The target is an SRPBCC family protein, with the sequence: MLGAIKFKVERRIDDPDAVWSRLSDLEQMPRYWGGHRVVRIVGRRSGILQLEIQFAFPGPLNRGRAEAAVDEANREVLINYIDGPFTGVVKNYVRGDVVASEWDILLKPLFLPMKPWVVSHFRKGAESALERLAKGNALP

The starting minibinder has the sequence: MKFTLKNAVIVLATLVGVRNDPRESEEFRKDADKERNKLLKKFGKKFKVTEEQLKEMVKEYMQ

All structures here are computed, and every effect on binding is a prediction drawn from them, not a measurement.

With Ile10→Tyr, Thr14→Ile and Val18→Phe in the binder's first helix, the complex is predicted to be more stable. Tyr10 keeps isoleucine's contacts with target Leu61 and Leu110, adds Gly59 and Pro60, and hydrogen-bonds to the backbone of Pro58 and Leu61. Ile14 holds target Phe57 and Phe111 but leaves Met114, while Phe18 reaches beyond target Trp117 to Phe57 and His121. Larger side chains appear to suit this mostly nonpolar surface, and all three edits are carried forward with shared credit.

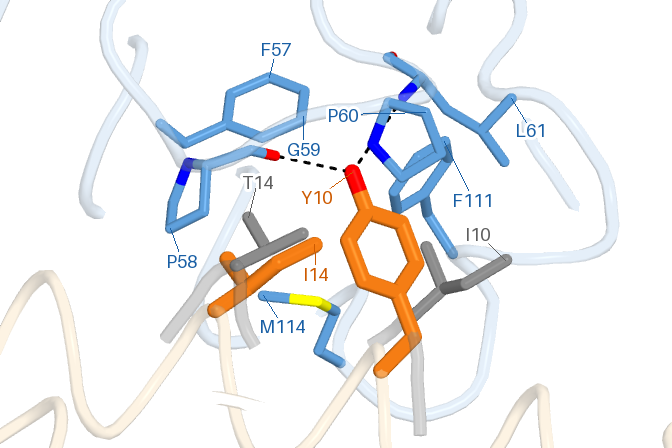
Ile10→Tyr and Thr14→Ile near target Phe57 to Leu61 and Phe111, with old side chains gray, new ones orange and target residues blue. Each close-up shows one of several predicted models, with close polar atoms joined by dashes; the text counts only contacts that most of the models share.

After Ala32→Leu in the second helix, modeled binding deteriorates sharply, so alanine stays. Both side chains rest on target Trp117, and the contacts do not explain the loss. Leucine may simply be too bulky here.

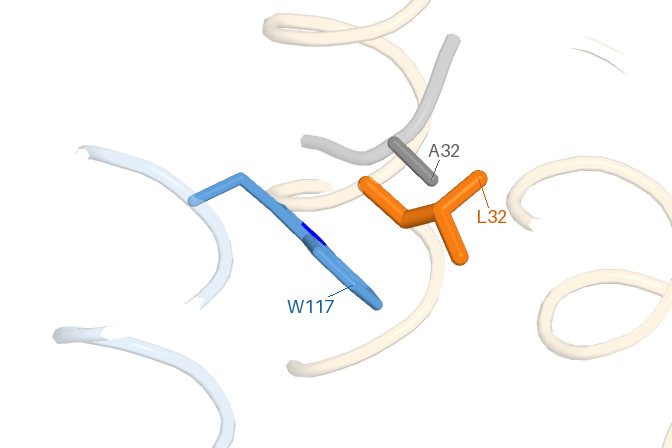
Ala32→Leu beside target Trp117.

For Tyr10→Phe, the prediction is greatly reduced binding. The ring still lies against target Gly59 to Leu61, but the backbone hydrogen bonds vanish. Since only a hydroxyl is removed, that group probably anchors the ring to the target loop. Tyrosine is retained.

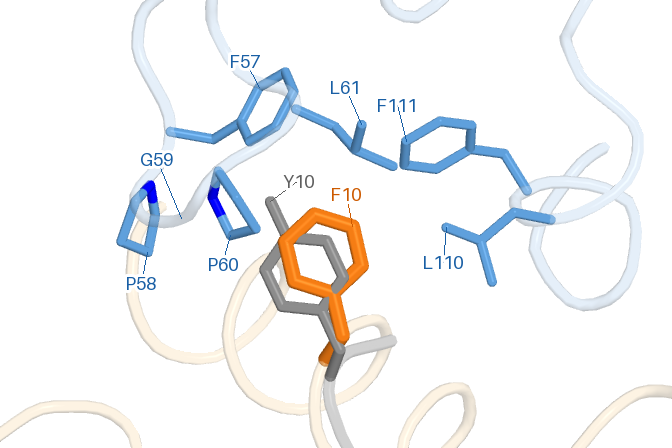
Tyr10→Phe beside target Phe57 to Leu61.

With Leu15→Glu in the first helix and Leu39→Val in the second, the binder is expected to fall far below the best design so far. Glu15 keeps target Trp117 but loses Met114, and Val39 no longer reaches target Pro113. A charge on a nonpolar patch and a shortened side chain could both be costly. Neither edit is kept.

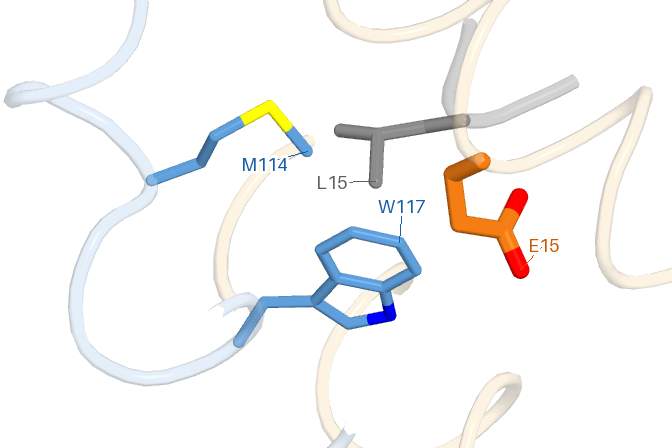
Leu15→Glu beside target Met114 and Trp117.

The variant with Phe28→Trp, Glu35→Asp and Phe43→Ser, all in the second helix, is predicted to do far worse than the best design so far and is dropped. The original residues touch target Pro113, Trp117, His121 and Lys124. The variant has no reliable placement on the target, so the loss cannot be traced to particular contacts.

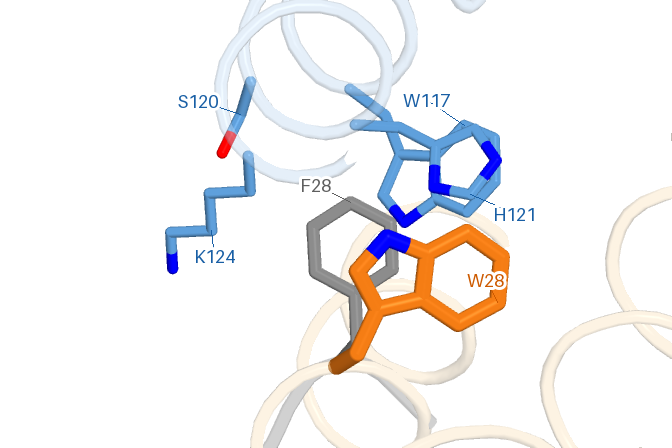
Phe28→Trp, laid onto the earlier design's pose, near target Trp117, His121 and Lys124.

If the binder acquires Ile14→Leu, Phe28→Pro and Tyr61→Arg, the modeled complex becomes less stable. Leu14 trades target Phe57 for Pro58. Pro28 only grazes target Trp117 and His121, where phenylalanine sat firmly, and proline may also distort the helix. In the third helix, Arg61 loses tyrosine's hydrogen bond to the backbone of target Gly59. All three edits are set aside.

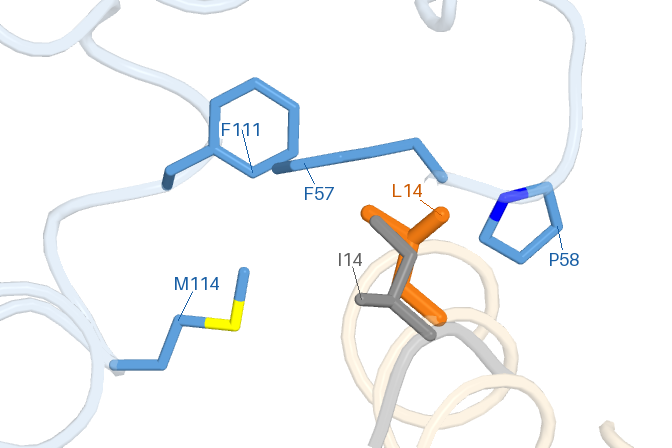
Ile14→Leu among target Phe57, Pro58, Phe111 and Met114.

After Phe3→Glu, Arg23→Asn and Leu39→Phe, predicted binding deteriorates greatly, and none is adopted. Beforehand, the binder's loop residue Phe3 lies on target Leu110 and Pro113, Leu39 meets target Pro113 and Met114, and Arg23, in another loop, makes little contact. The variant's position is too uncertain to show which edit matters.

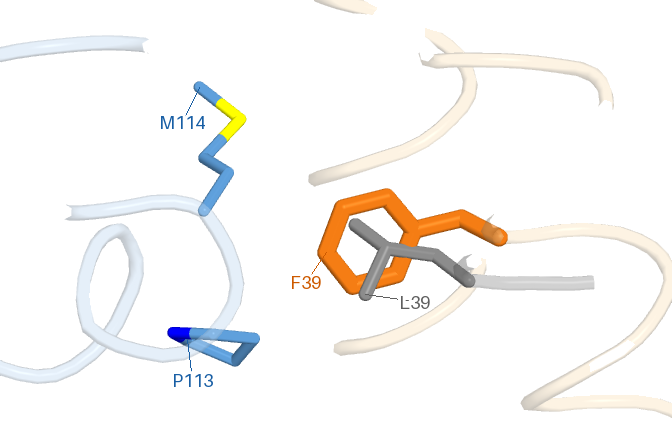
Leu39→Phe near target Pro113 and Met114.

For Ile14→Leu with Leu15→Gln, the prediction is reduced binding, and the pair is dropped. Both positions keep their partners and Leu14 adds target Pro58, although binder Phe18 loses target His121. Leucine's shape may fit less well, or polar glutamine may be a poorer match for target Met114 and Trp117.

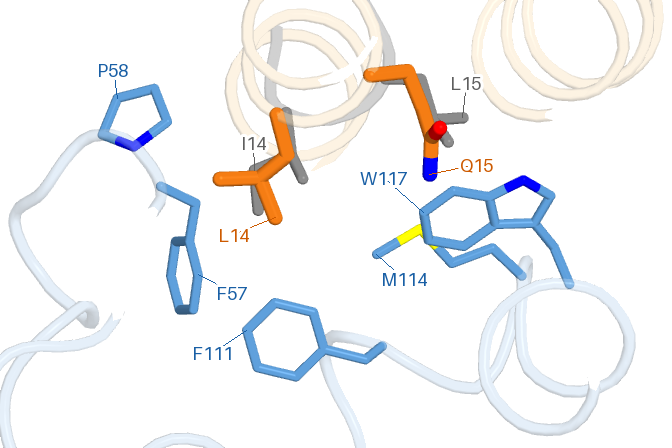
Ile14→Leu and Leu15→Gln near target Phe57, Phe111, Met114 and Trp117.

With Glu24→Lys, Phe28→Tyr and Phe43→Leu in place, the binder is predicted to underperform the best design so far, which stands. Loop position 24 only brushes the target either way. Tyr28 hydrogen-bonds to target His121 but gives up Trp117 and Lys124, and Leu43 loses target Pro113. The new bond may not repay the lost packing.

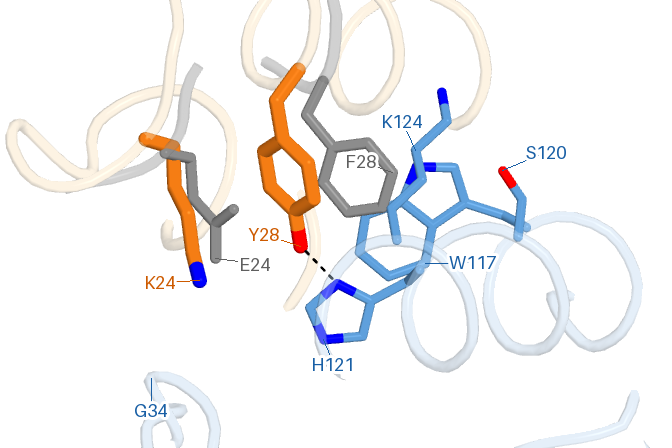
Phe28→Tyr and Glu24→Lys near target Gly34, Trp117, His121 and Lys124.

The variant with Glu35→Phe is predicted to outbind the best design so far. Glutamate touches only target Trp117, whereas the ring spreads across Pro113, Met114, Pro116 and Trp117. Covering this nonpolar patch with an uncharged aromatic side chain plausibly explains the gain, and Phe35 is carried forward.

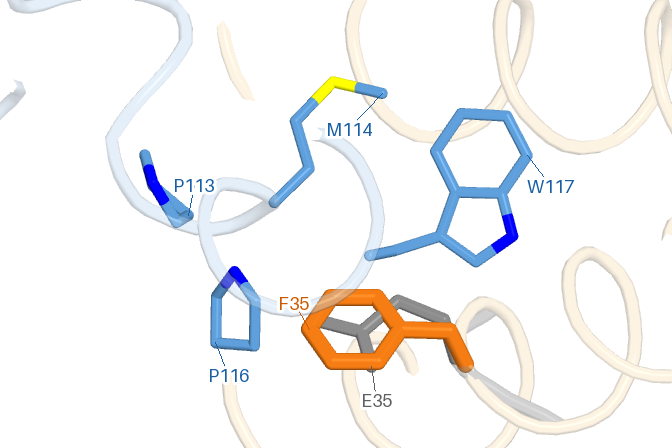
Glu35→Phe beside target Pro113, Met114, Pro116 and Trp117.

If the binder acquires Asn7→Asp and Tyr10→Ile in its first helix, the complex is expected to be much less stable. Position 7 still meets target Leu110, but Ile10 merely skims target Leu61 and Leu110 and cannot make tyrosine's hydrogen bonds. Position 10 is the likelier cause, though the new charge may contribute. Neither edit is kept.

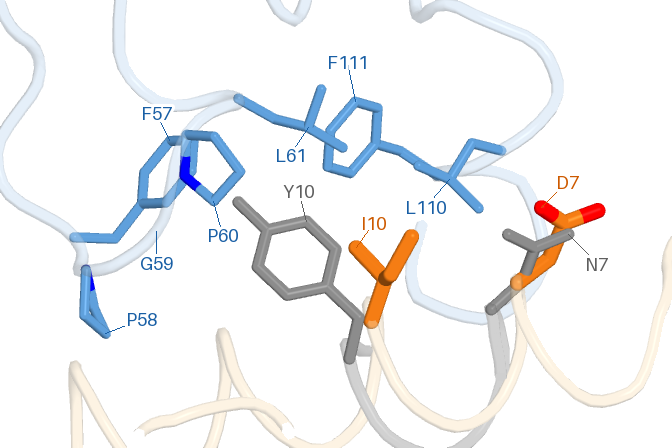
Tyr10→Ile and Asn7→Asp near target Phe57 to Leu61 and Leu110.

After Ala32→Leu, now alongside Phe35, computed binding deteriorates. Leucine again touches target Trp117, while binder Phe28 loses target Lys124. Extra bulk may nudge the second helix out of position, and alanine stays.

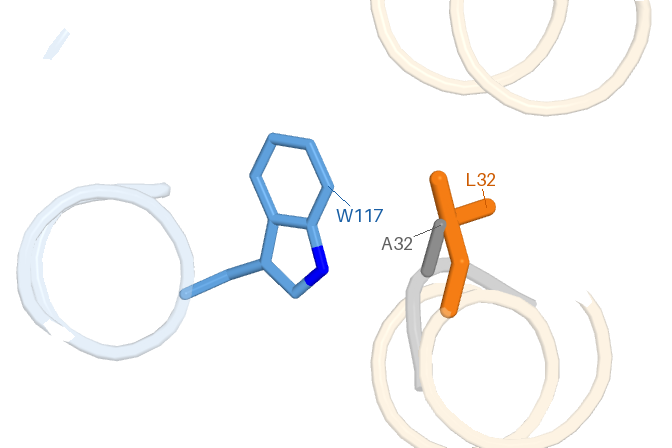
Ala32→Leu next to target Trp117.

For Ile14→Thr, a return to the starting residue, the prediction is reduced binding. Threonine keeps target Phe57, Phe111 and Met114 and adds Pro58, while binder Tyr61 loses its hydrogen bond to target Gly59. A polar hydroxyl probably suits these greasy neighbors less well, so Ile14 appears useful in its own right and remains.

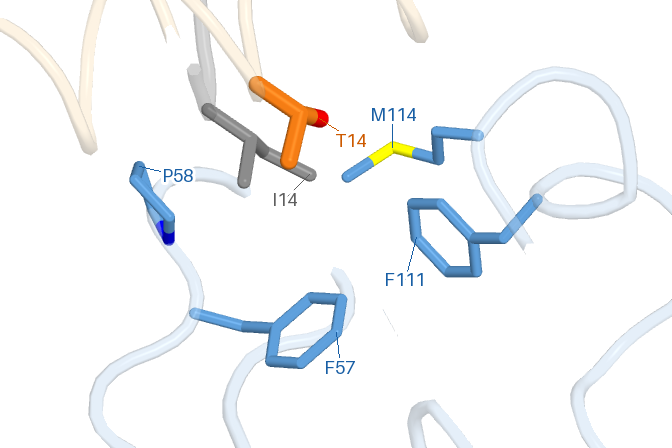
Ile14→Thr among target Phe57, Pro58, Phe111 and Met114.

With Glu24→Ala and Phe35→Asp in place, the binder is predicted to trail the best design so far by a wide margin. Position 24 has little contact to lose, but Asp35 retains only Trp117 of the target patch that phenylalanine covers. This points to the missing ring without isolating it. Both edits are discarded.

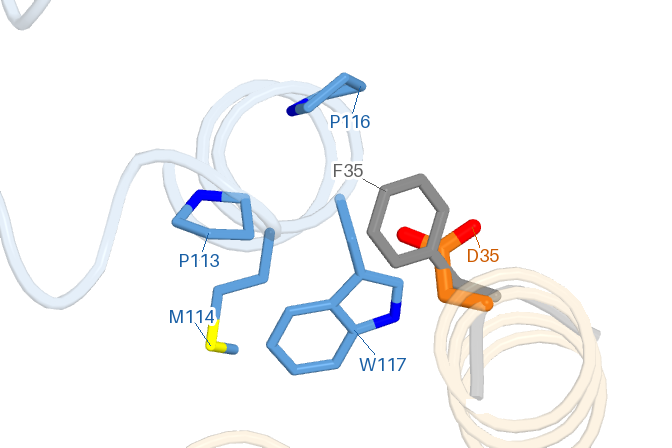
Phe35→Asp beside target Pro113, Met114, Pro116 and Trp117.

The variant with Tyr10→Leu, Phe18→His and Glu24→Thr is expected to bind far less well than the best design so far and is dropped. It cannot be placed on the target with confidence, so its contacts are unknown. The edits remove the hydrogen-bonding tyrosine and make the ring that faced target Phe57, Trp117 and His121 more polar.

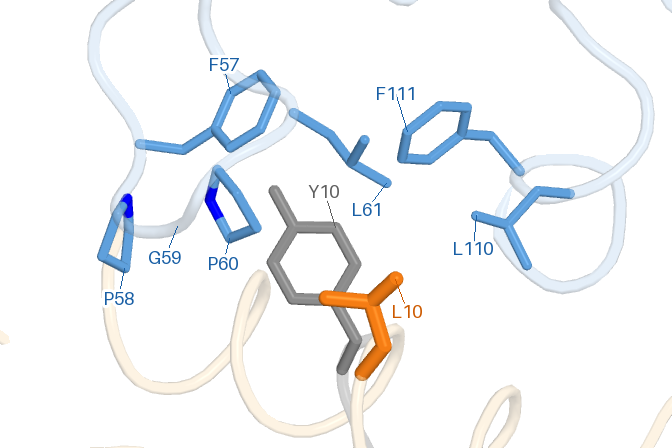
Tyr10→Leu near target Phe57 to Leu61.

If the binder acquires Val11→Ile and Gly17→Ala in its first helix, the modeled complex becomes more stable. Valine touches only target Met114, while isoleucine also reaches Leu110 and Phe111. Ala17 meets target Pro58, where glycine had no lasting contact, and alanine generally favors a helix. These small additions seem to outweigh packing lost at binder Phe3, Ile14 and Phe18, and both are carried forward.

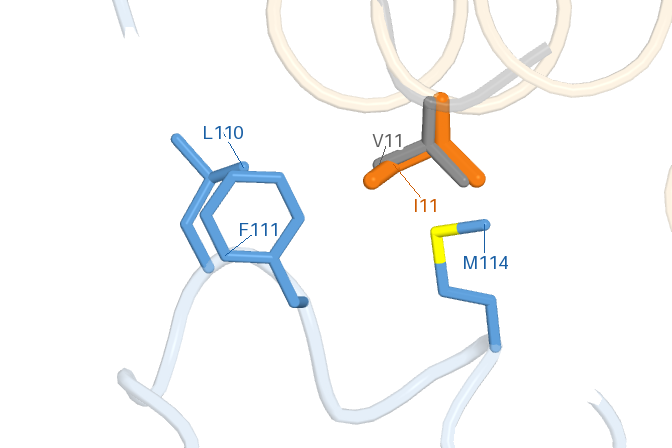
Val11→Ile beside target Leu110, Phe111 and Met114.

After Tyr10→Glu, predicted binding deteriorates steeply. Glutamate only grazes target Leu61 and Leu110, reproducing neither the ring's packing nor the backbone hydrogen bonds. Polarity alone is apparently not enough, and tyrosine stays.

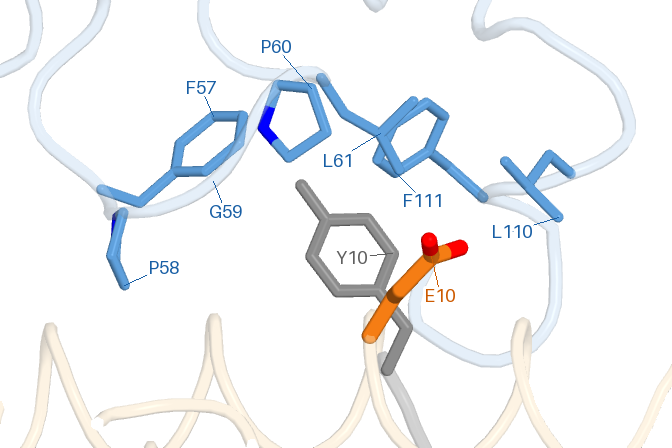
Tyr10→Glu near target Phe57 to Leu61 and Leu110.

For Tyr10→Ile, Ala17→Gly and Ala32→Leu, the prediction is much weaker binding. Ile10 loses the hydrogen bonds and most contact with the target loop, Gly17 scarcely reaches target Pro58, and Leu32 stays on target Trp117. Each edit may contribute, and none is kept.

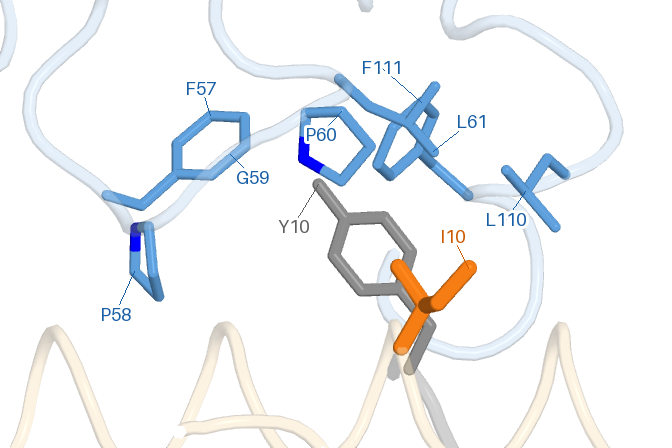
Tyr10→Ile near target Phe57 to Leu61 and Phe111.

The best design overall combines Ile10→Tyr, Val11→Ile, Thr14→Ile, Gly17→Ala, Val18→Phe and Glu35→Phe. Its interface is modeled with confidence, and it is predicted to bind far better than the starting design.

Its sequence is: MKFTLKNAVYILAILVAFRNDPRESEEFRKDADKFRNKLLKKFGKKFKVTEEQLKEMVKEYMQ

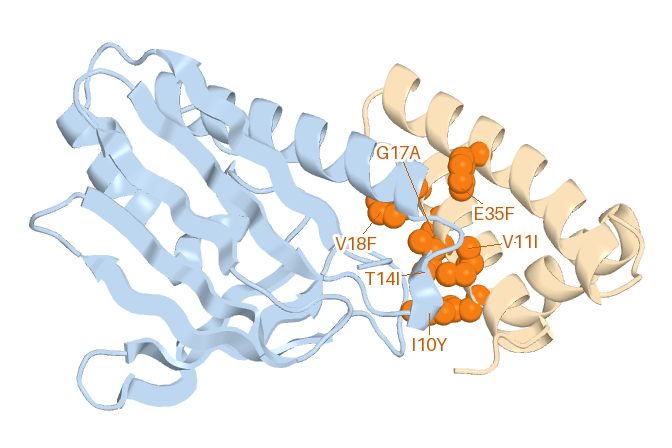
The final complex, with the target pale blue, the binder pale orange and side chains that differ from the start as orange spheres.

The predictions favor a binder that covers two largely nonpolar stretches of the target, Phe57 to Leu61 and Leu110 to Trp117. The clearest preference is for tyrosine at binder position 10, with its ring on the target loop and its hydroxyl bonded to the backbone. Isoleucine at 14 suits target Phe57 and Phe111, and phenylalanine at 35 suits target Met114, Pro116 and Trp117. Binder Ile11, Leu15, Ala17, Phe18 and Phe28 extend the nonpolar face, though their support comes only from combined edits. Binder Glu27 and Asp31, never varied, form modeled salt bridges with target Lys124. The predictions disfavor replacing Tyr10, even with phenylalanine, enlarging Ala32 to leucine, and placing polar or charged side chains at positions 14, 35 and probably 15.